The target was human FERM domain-containing protein 4A (FRMD4A).

Target sequence: RRCQVHLLDDRKLELLVQPKLLAKELLDLVASHFNLKEKEYFGIAFTDETGHLNWLQLDRRVLEHDFPKKSGPVVLYFCVRFYIESISYLKDNATIELFFLNAKSCIYKELIDVDSEVVFELASYILQEAKGDFSSNEVVRSDLKKLPALPTQALKEHPSLAYCEDRVIEHYKKLNGQTRGQAIVNYMSIVESLPTYGVHYYAVKDKQGIPWWLGLSYKGIFQYDYHDKVKPRKIFQWRQLENLYFREKKFSVEVHDPRRASVTRRTFGHSGIAVHTWYACPALIKSIWAMAISQHQFYLDRK

Starting nanobody sequence: DVQLVESGGGLVQPGGSLRLSCAASGFTFSSYAVGWFRQAPGKEREFIGAISGSGGSTYYAVSEKGRFTISRDNSKNTLYLQMNSLRPEDTAVYYCAKSEYDIVYKVGGKTYYFDYWGQGTLVTVSS

Here is the predicted structure of the unmutated complex.
């Protein structure tokens, strides 16, 4: 079957995937392209028939996944699957570079909530990394047209492109003498501090039909008001979880809650367990379940 | 209506083996995780283990390592518990239970969410 793997460096890998090829073998092939050793942070994703993002399971054959029934190549994405609190924990420059490319893509595509002035500062680090020190206003304006540095939403919040460019220039002038490596570290330090960085969001409903965002990350499981992806209403740390369940349209977690010190007839064990349940279509619930298990396993492996 | 009927209990000598069965009806058996519990006289009901709807994943309580095996046959709507090397402290009423979920991922702790229970079958281990 023809497959097209979108890479983080704007390139695409075109290949014929044989029926026996394992997803792990495909990941190894893509990783070798980048001389990437720290493969555990990355995965290969696809959009399913319902429009939701899913990840290839490394122990399964690529062609056994439920791809959309469309003519043409199967479209796959190589991207960061497991985030960490800081790139300082990464051992290899190849890994850091890929995290940087991933973060730039997320900011440009407006997948991370970020204030305009922070976007302008981030753009200055993109310029320092790509072009070195500031030389002139005219060169910067030309470079900003060529680089995916300024997402559309940030531009719309201001009276002109020239205003935004001037703000970027003001930040950029302060960076004289920074190396490419230092610019990458400074860029990532800002992005890693943003509340929406590293969170996989899913639109769910409670038992009453009220919509919420459910966020899954290396920190745990987060519940957000539907209008606010930034400030979680509830946080379920991985260490607090007893069990995870799913069935058709529901996903549930059991957590320790010392304020709930009663024993129920339907539970077997000690008191203090609370259950939280969310609803979505079966395809999305499976995606939430798969991500929750994989994030929990990643949490255990890092301990 | 959901029904779970345990069978195969009885008197067995220490060191012996026994296989319990649980016949399920009134629901799509293969769609739900099922498990075994037991309750010794004067004690709380104790989790033994669970198996996913497909049978591909099993989970056992730490106390039952290596002696008990849970299996299911979805073509016969039957859950099994194979018990080996039985001890007098295994004397209990054994219950089959149905979860409202098809997979139970055990992160930690002792609390399990099951919505239907059988009437139980008595196992007595005595010389």
């Amino acid at each position: 079957r023809r497959c097209q793997v979108h890479l983080l460096d704007d390139r695409k890998l075109e290949l014929l995937v044989q029926p026996k090829l394992l997803a792990k073998e495909l990941l190894d092939l893509v990783a070798s392209h980048f001389n990437l050793k720290e493969k555990e942070y990355f995965g290969i994703a696809f959009t399913d028939e319902t429009g939701h993002l899913n990840w290839l399971q490394l122990d399964r054959r690529v062609l056994e996944h439920d791809f959309p029934k469309k003519s043409g190549p199967v479209v796959l994405y190589f991207c960061v699957r497991f985030y960490i609190e800081s790139i300082s924990y990464l051992k290899d420059n190849a890994t850091i570079e890929l995290f940087f490319l991933n973060a730039k893509s997320c900011i440009y595509k407006e997948l991370i909530d970020v204030d305009s002035e922070v976007v302008f500062e981030l753009a200055s680090y993109i310029l320092q990394e790509a072009k070195g020190d500031f030389s002139s206003n005219e060169v910067v304006r030309s470079d900003l047209k060529k680089l995916p540095a300024l997402p559309t939403q940030a531009l719309k919040e201001h009276p002109s492109l020239a205003y935004c460019e001037d703000r970027v220039i003001e930040h950029y002038k302060k960076l004289n003498g920074q190396t490419r490596g230092q610019a990458i570290v400074n860029y990532m330090s800002i992005v890693e501090s943003l509340p929406t960085y590293g969170v996989h969001y899913y639109a769910v409903k409670d038992k009453q039909g009220i919509p919420w965002w459910l966020g899954l990350s290396y920190k745990g499981i987060f519940q957000y008001d539907y209008h606010d992806k930034v400030k979680p209403r509830k946080i379920f740390q991985w260490r607090q979880l007893e069990n995870l369940y799913f069935r058709e349209k529901k996903f549930s977690v059991e957590v320790h809650d010392p304020r709930r010190a009663s024993v129920t007839r339907r539970t077997f064990g000690h008191s203090g367990i609370a259950v939280h349940t969310w609803y979505a279509c079966p395809a999305l619930i499976k995606s939430i379940w798969a991500m929750a298990i994989s994030q929990h396993q990643f949490y255990l492996d890092r301990k | 209506d959901v029904q779970l009927v345990e069978s195969g209990g009885g008197l067995v000598q220490p060191g012996g083996s026994l296989r319990l069965s649980c016949a399920a009806s009134g629901f799509t058996f293969s769609s739900y995780a099922v498990g075994w519990f037991r309750q010794a006289p004067g004690k709380e009901r104790e989790f033994i283990g669970a198996i996913s709807g497909s049978g591909g994943s099993t989970y056992y309580a730490v106390s039952e390592k290596g002696r008990f095996t849970i299996s299911r046959d979805n073509s016969k709507n039957t859950l099994y518990l194979q018990m080996n090397s039985l001890r007098p402290e295994d004397t209990a009423v054994y219950y089959c239970a149905k979860s409202e979920y098809d997979i139970v991922y055990k992160v930690g702790g002792k609390t399990y969410y099951f919505d239907y229970w059988g009437q139980g079958t008595l196992v007595t281990v005595s010389s």

All structures and binding outcomes here were predicted by computer, not measured.

## Variant 1

V104T, F114M and Y116V, all in the nanobody's CDR3 loop, left predicted binding as poor as at the start. Neither design could be placed reliably on the target, so there were no contacts to compare. The starting sequence remained the working design.

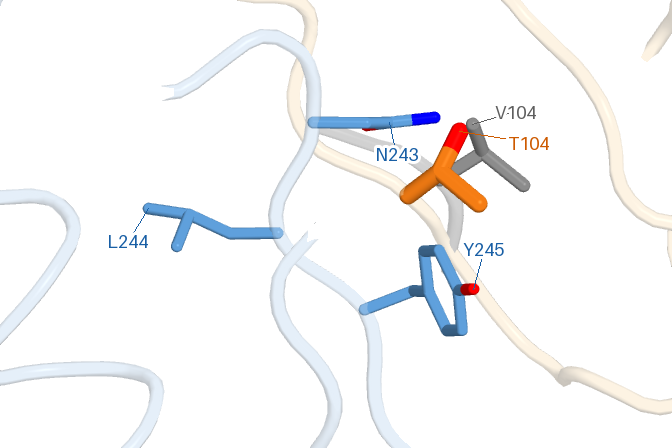
V104T near target Asn243, Leu244 and Tyr245, with the old side chain gray, the new one orange and target residues blue. Throughout, dashed lines are the polar contacts of just the one model drawn; only those that persist from model to model count as bonds in the text.

## Variant 2

V104I alone made no difference to the poor prediction. Adding one carbon to this branched side chain still gave no credible binding position, and the variant was dropped.

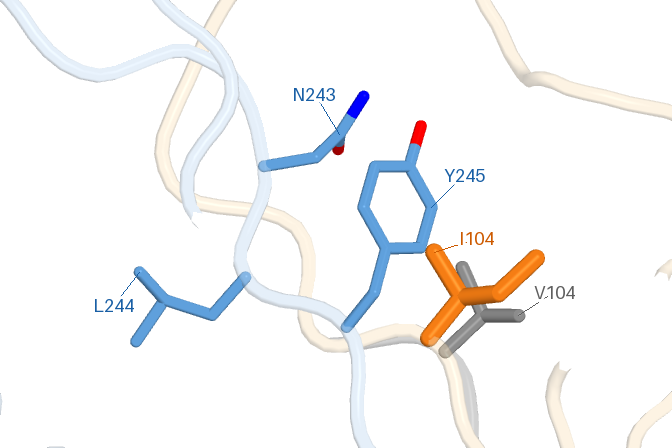
V104I beside target Asn243, Leu244 and Tyr245.

## Variant 3

V107I, further along CDR3, fared as poorly in the calculation as the starting sequence. The nanobody's placement stayed uncertain, and the working design was unchanged.

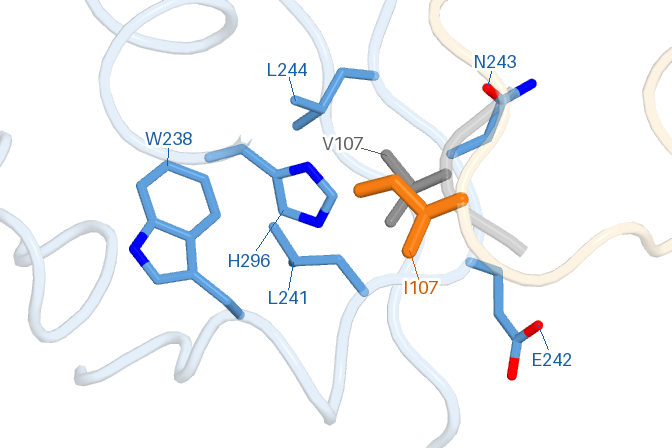
V107I among target Trp238, Leu241, Leu244 and His296.

## Variant 4

V104I, V107I and F114M together were favored by the calculation and became the working design. A defined complex now appeared. Binder Ile107 nestled against target Trp238, Leu241, Leu244 and His296, a largely hydrophobic patch suited to isoleucine, while its backbone hydrogen-bonded to that of target Glu242. Binder Ile104 lay against target Asn243 and Tyr245, and binder Met114 only grazed target Arg266 and Thr267.

Neither isoleucine had helped alone, and F114M had not rescued variant 1, so the gain probably depended on a combination.

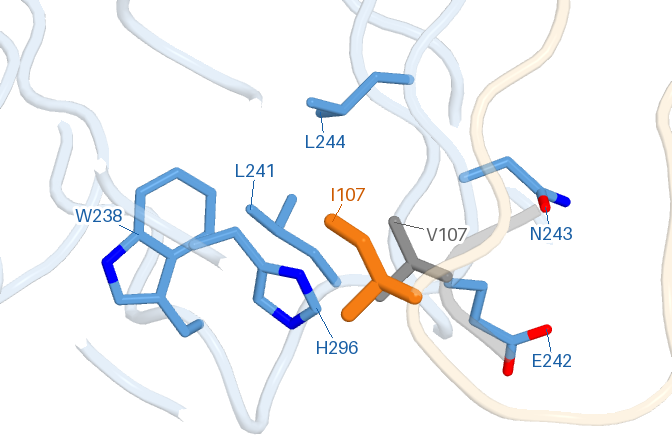
V107I with target Trp238, Leu241, Glu242, Leu244 and His296.

## Variant 5

With S31E in CDR1 and Y101W and Y113E in CDR3, predicted binding was about the same. Binder Glu31 added a salt bridge to target Arg247. The larger ring of binder Trp101 reached target Arg247 and Thr277 but lost tyrosine's hydrogen bond to target Ser252. Binder Glu113 kept its backbone hydrogen bonds while giving up packing against target Arg266, Thr267 and Val275. Gains and losses may have canceled, and none of the substitutions was kept.

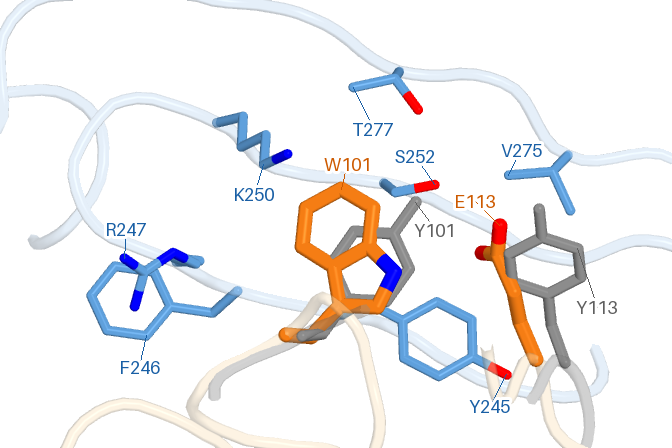
Y101W and Y113E with target Tyr245, Arg247, Ser252, Val275 and Thr277.

## Variant 6

The calculation was essentially indifferent to K110R and Y116V in CDR3. Binder position 110 only brushed target Glu242 with either basic side chain, and position 116 made no lasting contact before or after. The working design stayed as it was.

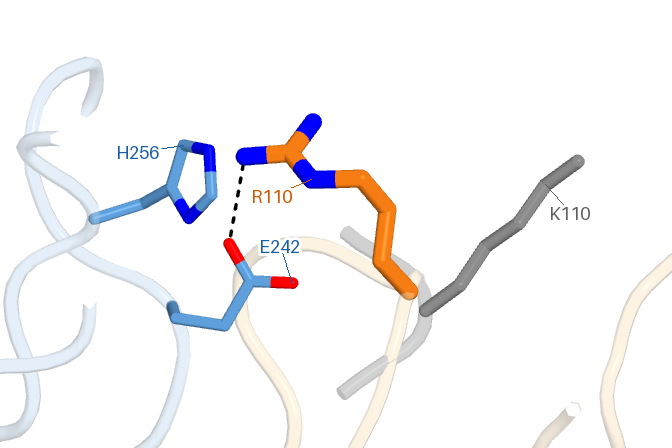
K110R near target Glu242 and His256.

## Variant 7

S57E in CDR2, with I103Y, K110R and Y116V in CDR3, gave stronger predicted binding, and all four were carried forward. Binder Tyr103 kept isoleucine's backbone pairing with target Phe246 and its packing against target Phe246 and Trp289, aromatic neighbors that might suit a ring better. Binder Arg110 now formed a salt bridge with target Glu242 and rested against target His256. The unchanged binder Asp102 gained a salt bridge to target Arg247, while binder positions 57 and 116 had no persistent contacts.

Since K110R and Y116V had been neutral as a pair, the gain appeared to need one or both of the other substitutions, with I103Y the likelier given its location.

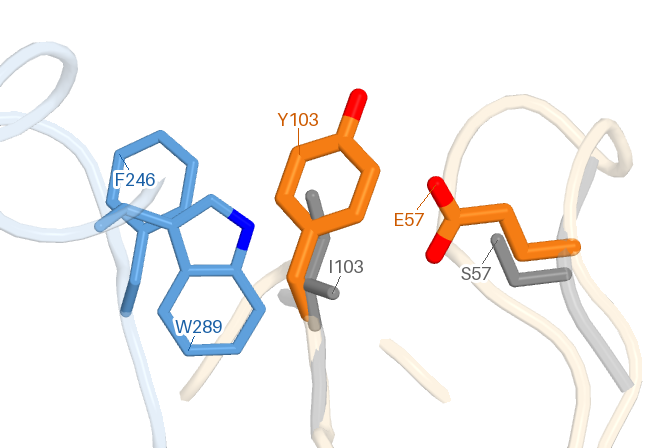
I103Y and S57E, shown with target Phe246 and Trp289.

## Variant 8

S31Q, Y101L, Y105I, I107Y and Y113F made predicted binding far weaker and were discarded. No dependable complex remained, leaving only the old contacts as clues. Binder Tyr105 had packed against target Leu244, Trp289, Ile293 and His296 and hydrogen-bonded to His296 and Gln297, bonds an isoleucine side chain cannot make. Tyrosine may have been too bulky for the patch that held binder Ile107, and Y101L removed the side chain that bonded to target Ser252. With five simultaneous changes, the cause could not be singled out.

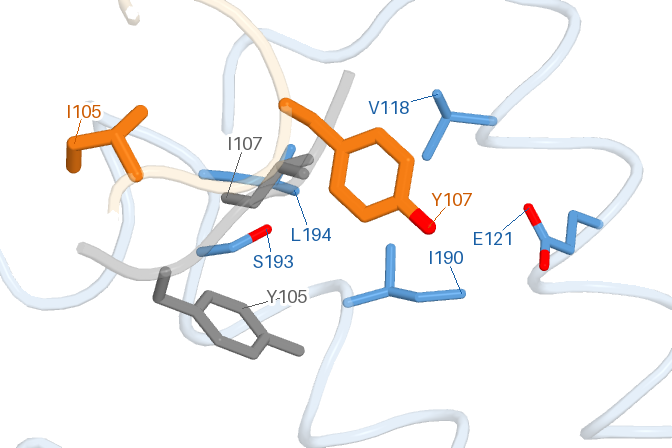
I107Y and Y105I, with the old binder overlaid on the new pose near target Val118, Glu121, Ile190, Ser193 and Leu194.

## Variant 9

S31Q, D102N, G109Q and R110K were disfavored by the calculation and not adopted. Neutral binder Asn102 kept its backbone pairing with target Phe246 but lost aspartate's salt bridge and packing with target Arg247. Binder Lys110 lacked arginine's salt bridge to target Glu242, although binder Lys106 picked one up. Binder Tyr113 also lost its packing against target Tyr245 and Val275. These losses plausibly outweighed the hydrogen bonds from binder Gln31 and Gln109 to target Arg247 and Glu242, respectively.

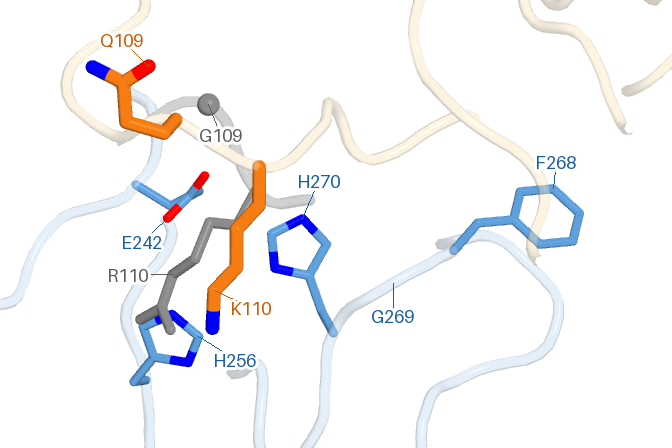
R110K and G109Q near target Glu242, His256 and His270.

## Variant 10

S31D, A33I, E57S, G109S and Y112L strengthened predicted binding, giving a new working design. Binder Asp31 added a salt bridge to target Arg247, and binder Ser109 made a backbone hydrogen bond to target Glu242, which glycine had only skimmed. Binder Leu112 remained peripheral, like the tyrosine before it, and positions 33 and 57 had no stable contacts. Elsewhere, binder Glu100 and Ile104 gained packing against target Lys250 and Asn243, respectively.

The added charge pair may have helped, but it was not tested alone, and a similar bridge in variant 5 had come with no net gain.

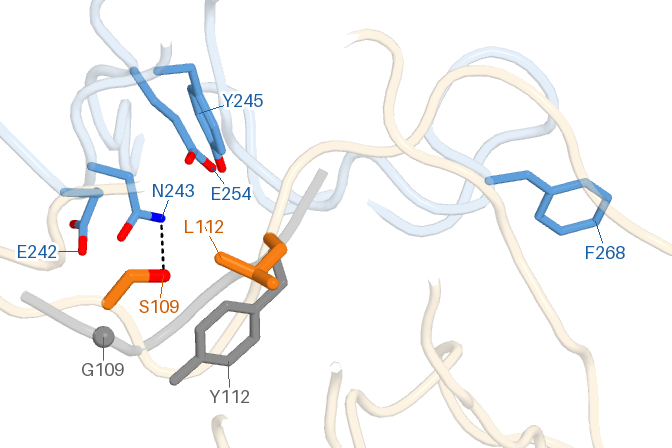
Y112L and G109S with target Glu242, Asn243, Tyr245 and Glu254.

## Variant 11

K98R, Y103I and S109G, all in CDR3, weakened predicted binding, so the working design stood. Binder position 98 made no consistent contact either way, Ile103 kept tyrosine's partners, and Gly109 still hydrogen-bonded to target Glu242. These local contacts explained little. The cost may have been indirect: despite new framework contacts, binder Tyr32 lost its hydrogen bond and packing with target Arg247, and binder Glu100 its packing with target Lys250.

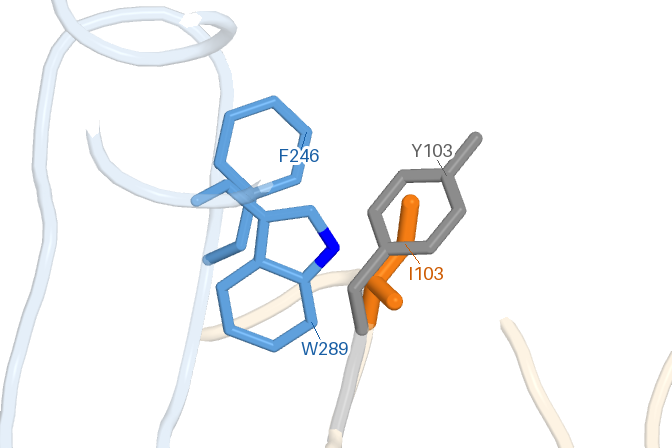
Y103I beside target Phe246 and Trp289.

## Variant 12

K98T, K106L and D115R in CDR3 left predicted binding roughly level and were not retained. Binder positions 98 and 115 had no regular target partners, and position 106 touched target Glu242 and Asn243 only lightly, whether charged or hydrophobic. A new salt bridge from binder framework Glu44 to target Arg266 brought no evident net benefit.

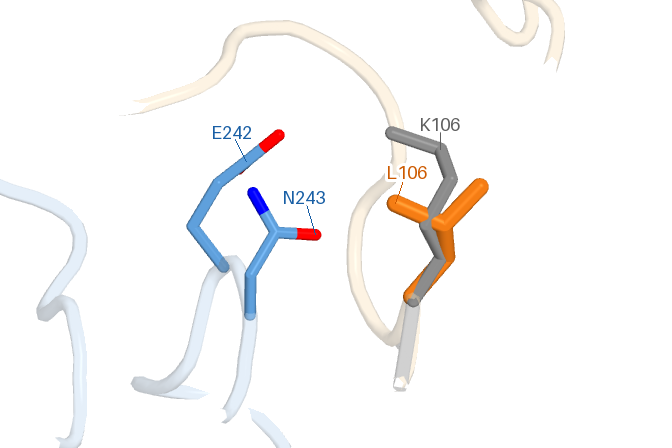
K106L near target Glu242 and Asn243.

## Variant 13

K106L with L112M was neither favored nor disfavored by the calculation, and the pair was set aside. Binder Leu106 again stayed at the margin. The flexible binder Met112 settled against target Tyr245, which leucine had scarcely reached, but binder Asp102 lost its backbone bond to target Phe246, perhaps offsetting the gain.

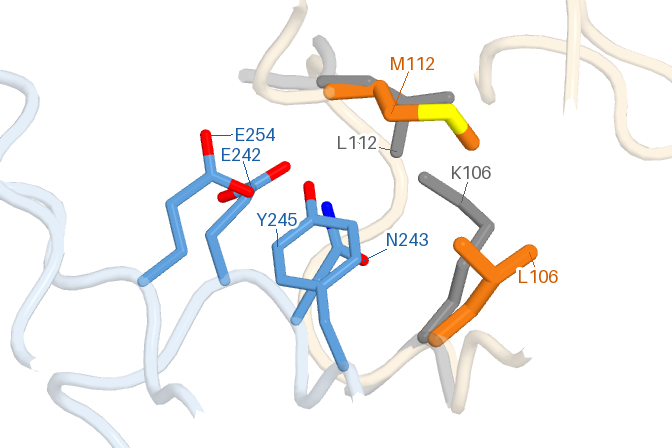
L112M and K106L with target Glu242, Asn243, Tyr245 and Glu254.

## Variant 14

K106L with S109D produced no clear change in predicted binding and was not carried forward. Binder Leu106 remained marginal, while binder Asp109 preserved the backbone hydrogen bond to target Glu242 but brought two negative charges close. Any repulsion may have been small, or balanced by a new salt bridge between binder Glu44 and target Arg265.

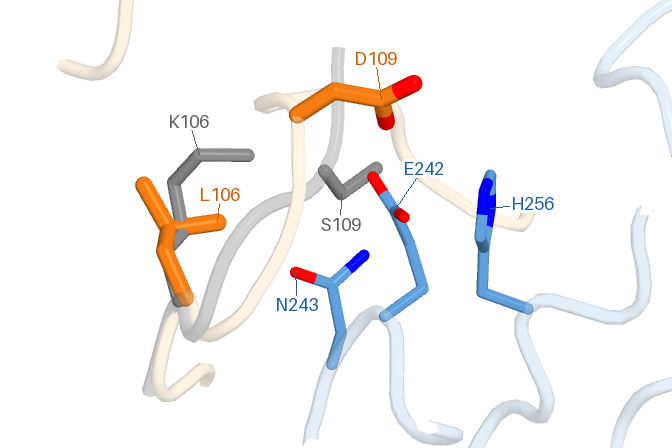
S109D and K106L near target Glu242, Asn243 and His256.

## The final design

Variant 10 was the best overall. Its predicted binding was far stronger than the starting nanobody's, although confidence in the modeled interface was only moderate. It carried S31D, A33I, I103Y, V104I, V107I, G109S, K110R, Y112L, F114M and Y116V.

Final sequence: DVQLVESGGGLVQPGGSLRLSCAASGFTFSDYIVGWFRQAPGKEREFIGAISGSGGSTYYAVSEKGRFTISRDNSKNTLYLQMNSLRPEDTAVYYCAKSEYDYIYKIGSRTLYMDVWGQGTLVTVSS

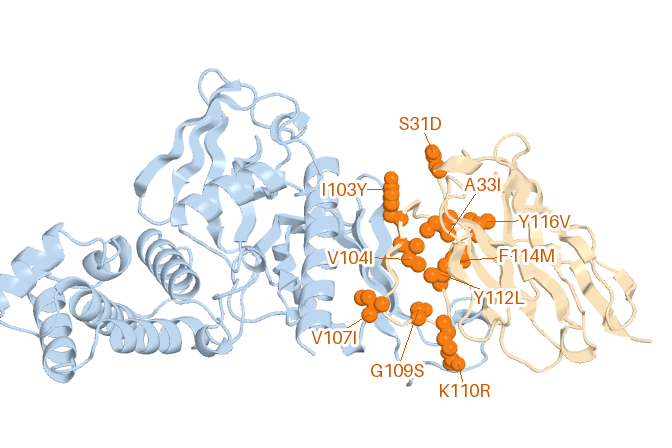
The whole final complex, with the target pale blue, the binder pale orange and side chains that differ from the start as orange spheres.

## What the predictions favored

The predictions favored a CDR3 running alongside a target strand, with binder positions 102, 103, 105, 107 and 108 pairing with the backbone of target Phe246, Leu244 and Glu242. The best design placed isoleucine at binder 107 against the patch around target Trp238, and at 104 against target Tyr245. Binder Tyr101 and Tyr105 combined ring packing with hydrogen bonds, the former to target Ser252 and the latter to target His296 and Gln297. Binder Tyr103 met aromatic target Phe246 and Trp289.

The target's basic residues appeared to suit acidic partners: binder Asp31 and Asp102 for target Arg247, supported by binder Tyr32, and binder Glu100 for target Lys250. Peripheral binder positions such as 106 and 115 tolerated change without evident benefit.

The changes to avoid, each disfavored only in combination with others, were chiefly replacing binder Tyr103 or Tyr105 with isoleucine, putting a bulky ring at 107, and removing the negative charge at 102.